# Fitting a minibinder to a bacterial RNA 2',3'-cyclic phosphodiesterase

A surface that handles RNA poses an awkward problem for a protein partner. Its polar groups are comfortable in water, and a binder that covers them must replace the interactions it takes away. Our target is a bacterial RNA 2',3'-cyclic phosphodiesterase, and the candidates are a ranked series of variants of a 63-residue minibinder. All structures and binding effects here are computed rather than measured.

Target sequence: MGLRCFISLELSEELKRNIYVCVEKLKATRADVKWVRTENLHLTLKFLGDTTEELLKSVHERLISLSRAHNRFSLQVSGAGAFPNIKYPRVIWLGVRDSEEIIKLQHDIDESMAGLGFKRDEKQFAPHLTVGRMKSLKNMGLLIKELATLKEADFGKIEVINITLMKSELKPGGAEHFKLSEIPIGKER

Starting binder: MDDDLDIKDPAKRKEYERLFKRLNKATDAIDAMGGDLDGAVNDPFEPFRQYDATMDAFNKLLA

Backbone model:
């Protein structure tokens, strides 16, 4: 049986606290939303799916090699919105400003994992942080009103200094995430 | 609580409700795979493909 794995960027405890405060305001609307647990917040760069422990050794080695070709950088997390749009929200998200650095890093990861037989992503990477998904239309109007107040909110930055290889285990209380390895990104910016 | 759909065309309203059901199924499947995964979604896996296709259909319907 393989491990359910993904490659991600961790968020600092300070950023998670800022997001938690925001999410608590959104929860107060009592909209019917499946909210992401704050301890599970991260920026996923590549979902690997079921992966054998032997293949994970190869993944780790590839991540070490590719990370040496990248510099450290930061990403601004600001604004809140919804997919497909704020008028008809289905997915509630916080904005992550893309950059040449994150696009190149994600592309190189996708390319390197394809070399190990993982499926290539079909869409261009567009970073964002999903914080919840609508389950029904209950109190949607109140949620929309609260989201509008967050269009220009500043939550802080993701400091991109490590790539983490993670596994996910489904437990009675929801998914739990475990760090399998932490790969330093090459030179300081 | 009553929904707040302002879609008067019965065909469009029926399609909106169908897409809502499909999105919830895809979301439930994603939750079962790992739950609280966020950020870039890997398009090749079937629940993520169904999610993306349904979101595209919502965008077209609501445009």
């Amino acid at each position: 049986m393989g491990l359910r794995c993904f490659i991600s960027l961790e968020l600092s405890e300070e950023l998670k606290r800022n997001i938690y405060v925001c999410v608590e305001k959104l929860k107060a609307t009592r909209a019917d939303v499946k909210w992401v647990r704050t301890e599970n917040l991260h920026l996923t760069l590549k979902f690997l799916g079921d992966t054998t422990e032997e293949l994970l050794k190869s993944v780790h080695e590839r991540l070490i090699s590719l990370s040496r070709a990248h510099n450290r950088f930061s990403l601004q997390v600001s604004g809140a919105g919804a997919f497909p749009n704020i008028k008809y929200p289905r997915v509630i998200w916080l904005g992550v400003r893309d950059s040449e650095e994150i696009i190149k890093l994600q592309h190189d990861i996708d390319e390197s994992m394809a070399g190990l037989g993982f499926k290539r992503d079909e869409k261009q990477f567009a970073p964002h942080l999903t914080v919840g998904r609508m389950k029904s239309l209950k109190n949607m109007g109140l949620l929309i009103k609260e989201l509008a107040t967050l269009k220009e909110a500043d939550f802080g930055k993701i400091e991109v200094i490590n790539i983490t290889l993670m596994k996910s285990e489904l437990k009675p209380g929801g998914a739990e995430h475990f760090k399998l390895s932490e790969i330093p990104i090459g030179k300081e910016r | 609580m009553d929904d707040d759909l302002d879609i008067k065309d019965p065909a469009k309203r029926k399609e909106y409700e169908r897409l809502f059901k499909r999105l919830n199924k895809a979301t439930d499947a994603i939750d079962a795979m790992g739950g609280d995964l966020d950020g870039a979604v890997n398009d090749p896996f079937e629940p993520f493909r169904q999610y993306d296709a349904t979101m595209d259909a919502f965008n077209k319907l609501l445009a």

Each round makes one or more swaps in the incumbent, the best binder so far, and compares the two.

## 1. A32W

The takeaway for A32W is that predicted binding deteriorates. The swap puts a bulky indole in the binder's first helix. Neither version settles reliably on the target, so contacts cannot explain the decline. The start remains the incumbent.

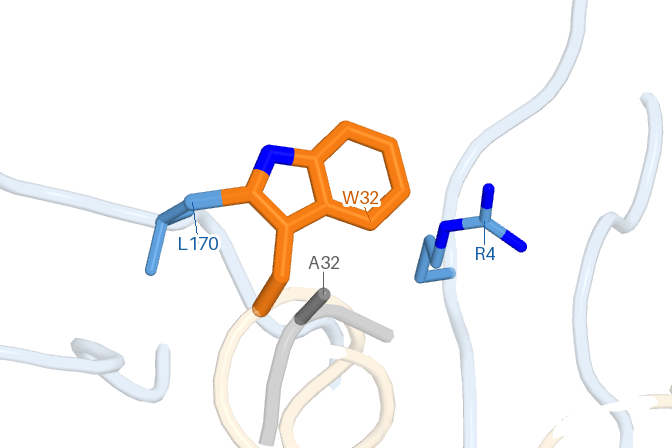
A32W near target Arg4 and Leu170, with the old side chain gray, the new one orange and target residues blue. Throughout, dashed lines are the polar contacts of just the one model drawn; the description keeps to bonds found in a majority of the models.

## 2. D36V and N42K

Our model suggests that D36V with N42K hinders recognition of the target. The binder's central loop loses an acid and gains a positive charge. Neither design has a trustworthy pose, and the effects cannot be separated. Both swaps are dropped.

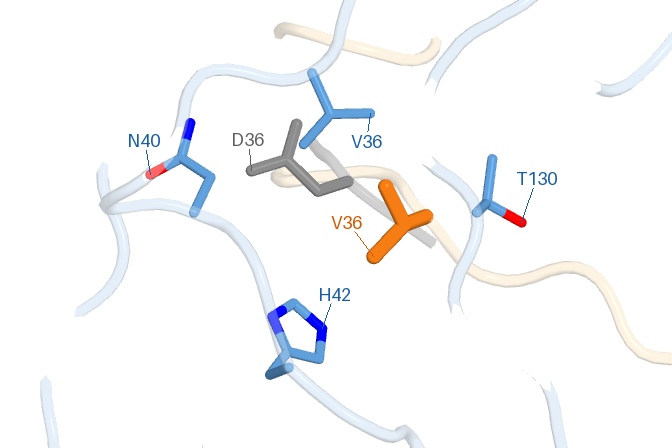
D36V near target Val36, Asn40, His42 and Thr130, with the old binder laid onto the new pose.

## 3. D56E

D56E is predicted to make the binder grip no differently. It lengthens an acidic side chain in the second helix, and placement on the target stays uncertain. The incumbent keeps Asp56.

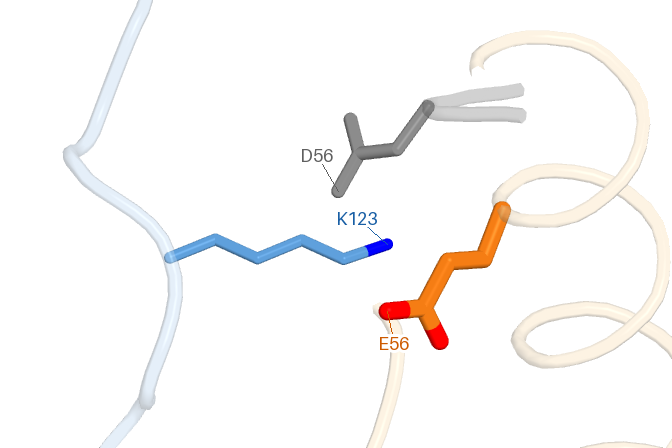
D56E beside target Lys123.

## 4. A40N

The model suggests that A40N leaves affinity about where it was. The new loop amide only grazes target Asp121, perhaps too lightly to matter. The swap is set aside.

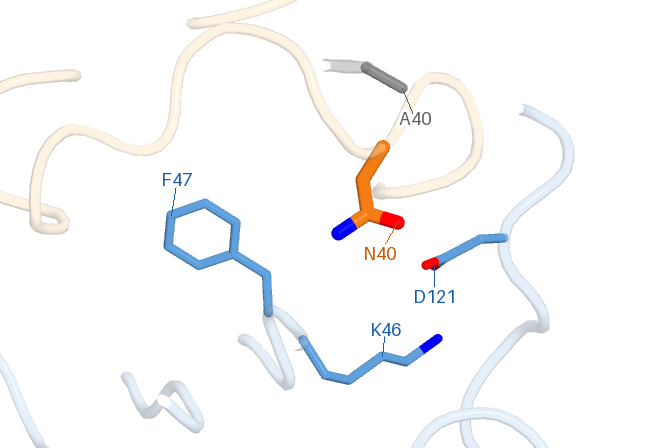
A40N near target Lys46, Phe47 and Asp121, with the old binder laid onto the new pose.

## 5. D38Q and N59W

After D38Q and N59W, the binder is expected to bind much as before. A loop acid becomes a longer, neutral amide, and the second helix gains an aromatic ring. No dependable pose emerges, and neither swap is kept.

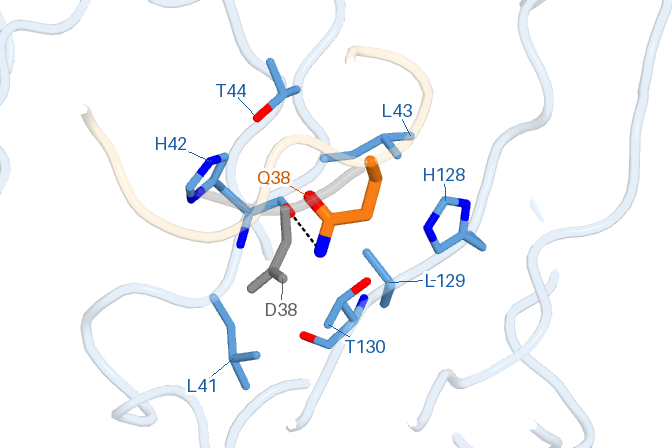
D38Q near target His42, Thr44, His128 and Thr130.

## 6. D52E

For D52E, predicted binding holds steady. Glu52, in the binder's second helix, forms a salt bridge with target Lys123. Such pairs often barely repay the cost of shedding water, which may apply here. The start is still the incumbent.

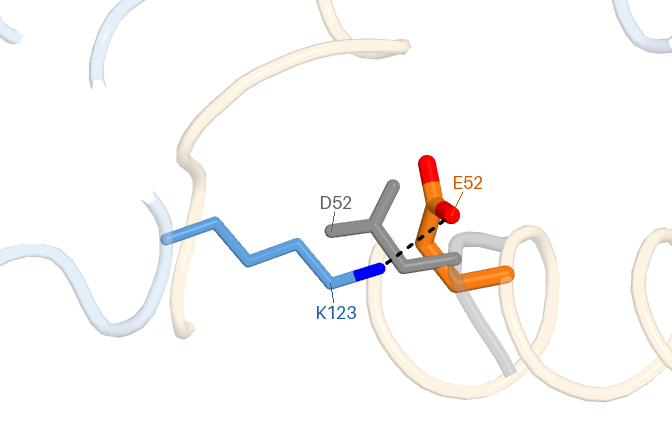
D52E beside target Lys123.

## 7. D38N

Our model suggests that D38N enhances recognition of the target. The previously unsettled binder now takes a defined position. Its loop residue Asn38 hydrogen-bonds to the backbone of target His42 and Thr130, and rests against Leu129 and Thr130.

Asparagine is about the size of aspartate, but it is neutral and can donate hydrogen bonds to backbone carbonyls, which plausibly explains the gain. Glutamine brings no benefit in round 5, so length may matter too, although N59W clouds that comparison. This variant becomes the incumbent.

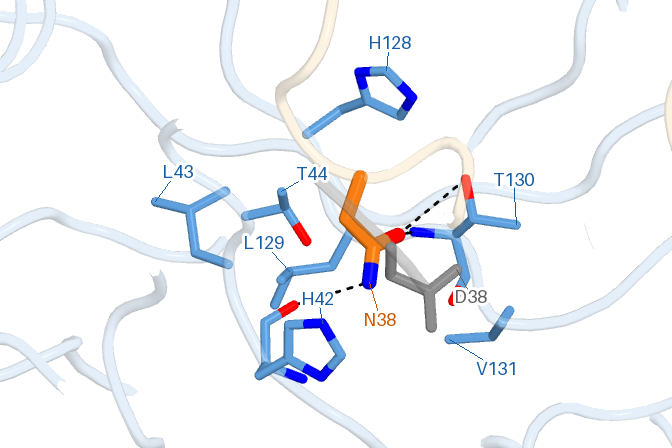
D38N among target His42, Thr44, Leu129 and Thr130.

## 8. Y16E and D28W

Y16E and D28W together make the design bind far worse in the prediction. In the incumbent's first helix, Tyr16 lies against target Tyr88 and Asp28 forms a salt bridge with target Lys135. The variant gives up both that ring and that acid, and has no reliable pose. Either loss could be responsible, and both swaps are rejected.

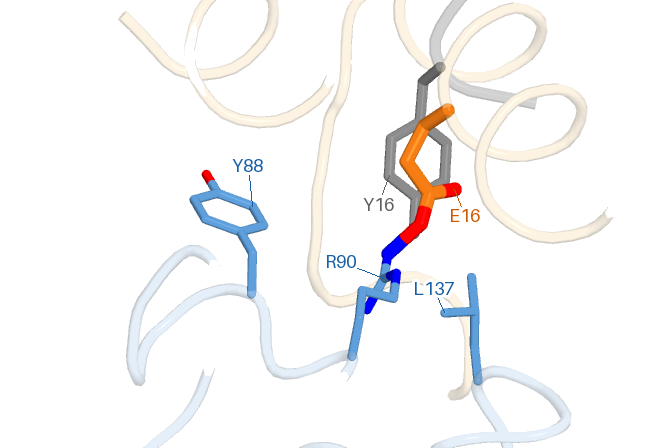
Y16E near target Tyr88, Arg90 and Leu137.

## 9. T27W

The model suggests that T27W leaves affinity roughly unchanged. Thr27, in the binder's first helix, touches target Arg133, while tryptophan also reaches Val91 and Thr130. Binder Asn24 and Pro44 pick up contacts with target Arg133 and Glu122, respectively. The broader contact brings no clear advantage, so Thr27 stays.

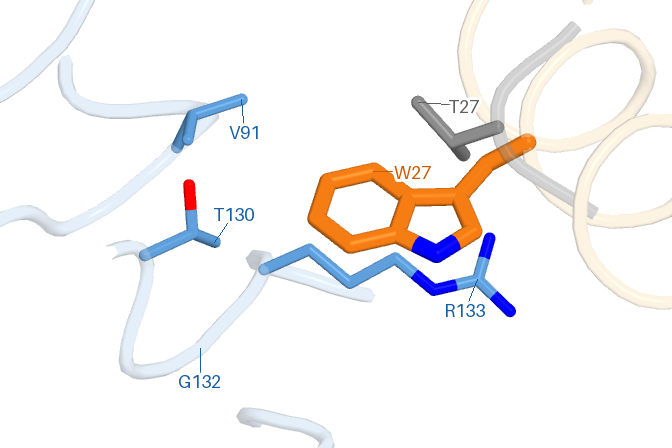
T27W near target Val91, Thr130, Gly132 and Arg133.

## 10. D4F and N38D

After D4F and N38D, the binder is expected to bind more loosely. Its Asp4, in the opening loop, only brushes target Leu137, whereas Asn38 hydrogen-bonds to the target backbone. The pose becomes uncertain again. Round 7 points to the returning Asp38 as the likely cause, though Phe4 may contribute. Neither is kept.

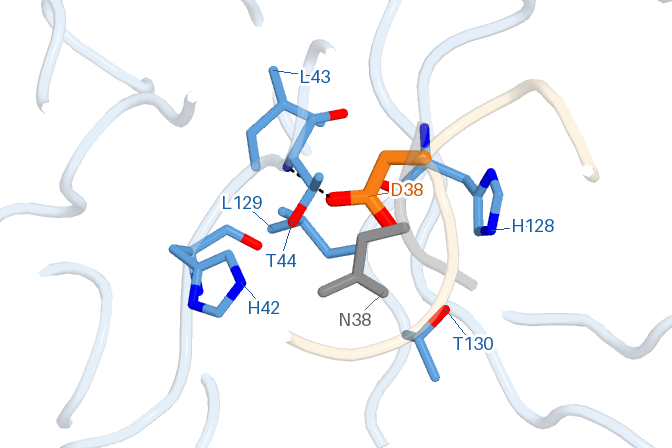
N38D among target His42, Thr44, Leu129 and Thr130.

## 11. F45M

The takeaway for F45M is that computed binding deteriorates. Phe45, in the binder's central loop, sits against target Phe47, Leu48 and Gly49. With methionine, the binder cannot be placed reliably. Both residues are hydrophobic, so this patch seems to prefer a flat, rigid ring to a flexible chain. Phe45 stays.

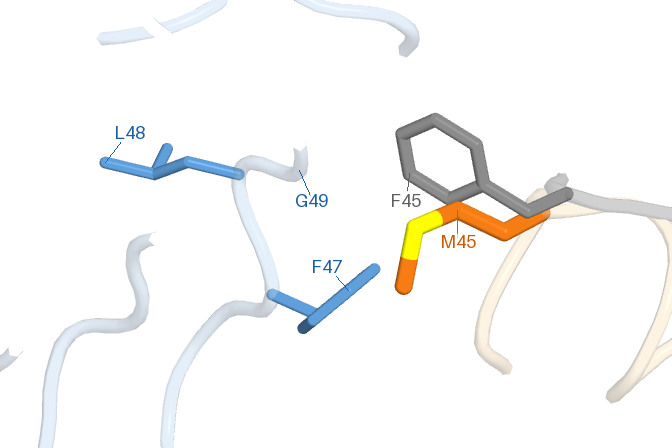
F45M near target Phe47, Leu48 and Gly49, with the variant laid onto the earlier design's pose.

## 12. G35N and Y51G

Our model suggests that G35N with Y51G severely hinders recognition. In the incumbent, loop residue Gly35 skims target Phe47, and Tyr51 in the second helix covers target Val91. The variant has no settled pose. Removing the ring may cost packing and helix stability, while replacing Gly35 may strain the loop. The pair is discarded without our knowing which matters more.

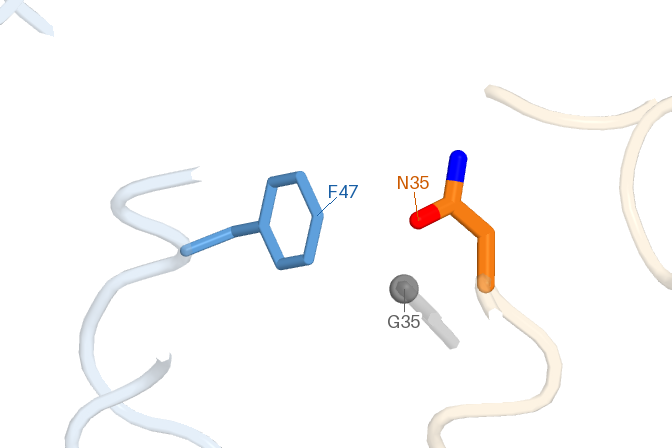
G35N beside target Phe47.

## 13. M33G

M33G is predicted to make the design bind far worse. Met33, in the binder's first helix, leans on target Phe47, and with glycine no convincing pose remains. Losing the side chain probably both uncovers that ring and loosens the helix. The incumbent keeps Met33.

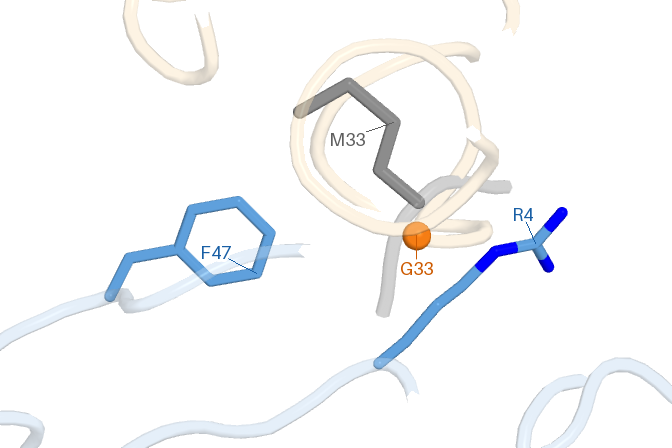
M33G near target Arg4 and Phe47, with the variant laid onto the earlier design's pose.

## 14. D43S

The model suggests that D43S leaves affinity much higher than before. Both residues at this loop position only graze target Phe47 and Asp121, so direct contacts do not explain the gain. Elsewhere, binder Thr27 gains a hydrogen bond to target Arg133, the backbone of binder Asn38 bonds to target Thr44, and binder Pro44 settles against target Glu122.

One reading is that removing a negative charge near target Asp121 relieves repulsion and lets the loop seat more closely. The new incumbent carries D38N and D43S.

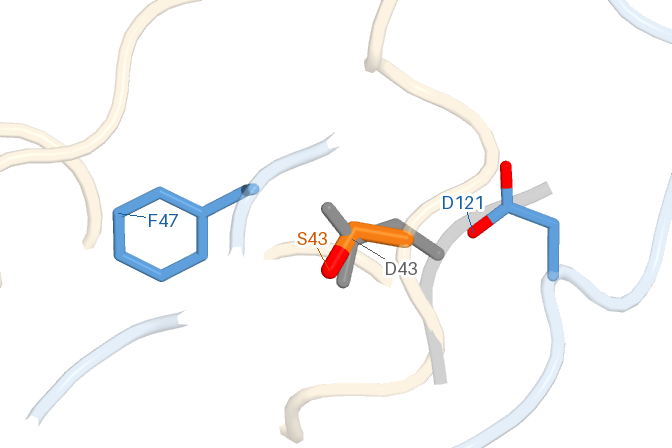
D43S near target Phe47 and Asp121.

## 15. L62Y

After L62Y, the binder is expected to hold on more loosely. Near the end of its second helix, either residue meets target Pro84 and Tyr88. Binder Leu37 gains contact with target Arg133, but binder Tyr16 leaves target Tyr88, Asp28 loses its salt bridge to target Arg133, and Asn38 loses its backbone bond to target Thr44. The larger side chain may nudge the whole binder out of position. Leu62 stays.

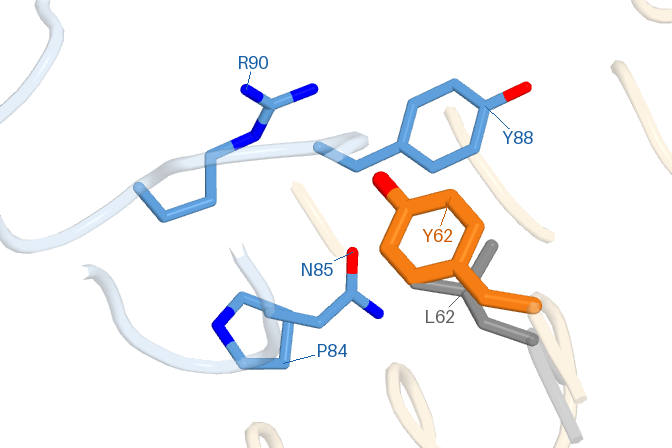
L62Y near target Pro84, Asn85, Tyr88 and Arg90.

## 16. M33Q and F58N

For M33Q with F58N, predicted binding deteriorates sharply. In the binder's first helix, Met33 contacts target Phe47 and bonds through its backbone to target Arg4, whereas Gln33 scarcely reaches either. In the second helix, Asn58 trades the ring's packing against target Pro84 and Arg90 for a hydrogen bond to Arg90.

Binder Thr27 and Asp28 also lose their bonds to target Arg133, and new packing elsewhere does not compensate. Amides appear to be poor substitutes for nonpolar surface at one or both positions. Both swaps are dropped.

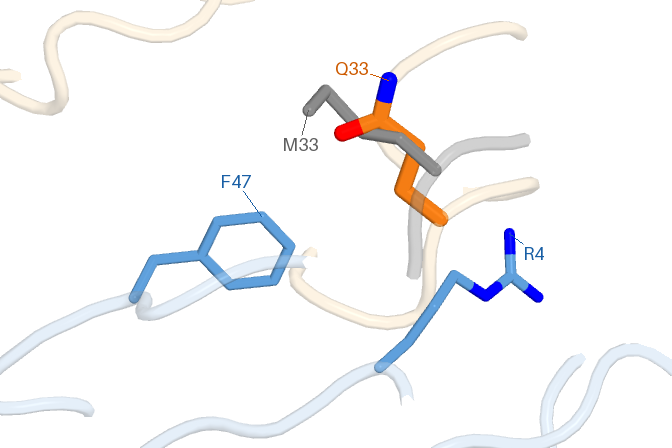
M33Q near target Arg4 and Phe47.

## 17. E17L and D52N

Our model suggests that E17L with D52N enhances recognition. In the binder's first helix, Glu17 has no lasting target contact, while Leu17 lightly touches target Leu137. Position 52, in the second helix, just skims target Lys123 before and after. The backbone of binder Phe20 gains a hydrogen bond to target Arg90.

Shedding two little-used acids may help the binder settle, but neither swap can be credited alone. Both are carried forward.

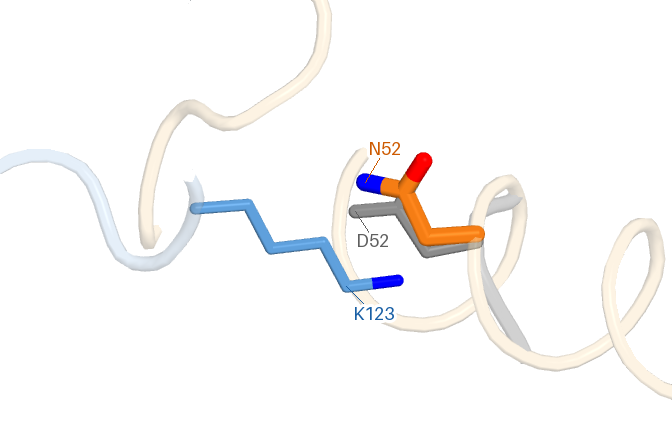
D52N beside target Lys123.

## What this target wants

The best design carries E17L, D38N, D43S and D52N. It has a confidently modelled interface and is predicted to bind far better than the start.

Final binder: MDDDLDIKDPAKRKEYLRLFKRLNKATDAIDAMGGDLNGAVNSPFEPFRQYNATMDAFNKLLA

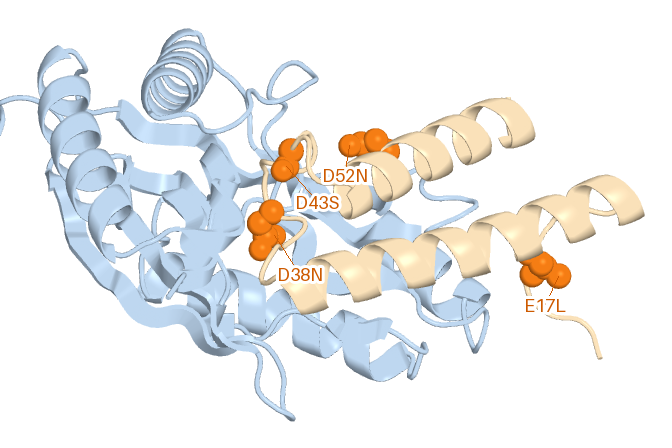
The final complex, with the target pale blue, the binder pale orange and side chains that differ from the start as orange spheres.

The predictions favor a central binder loop that hydrogen-bonds along the target's backbone, with compact, neutral, polar residues at Asn38 and Ser43. Around it they favor nonpolar cover: Met33 and aromatic Phe45 on target Phe47, and Leu62 on target Pro84 and Tyr88. The binder's rings at Tyr16, Tyr51 and Phe58 also look valuable, though that evidence comes from paired swaps.

Acids seem best placed opposite positive partners, as binder Asp28 and Asp31 are at target Arg133. The predictions argue against aspartate at binder positions 38 and 43, against stripping away the nonpolar contacts, and against bulky aromatic replacements at positions 32 and 62.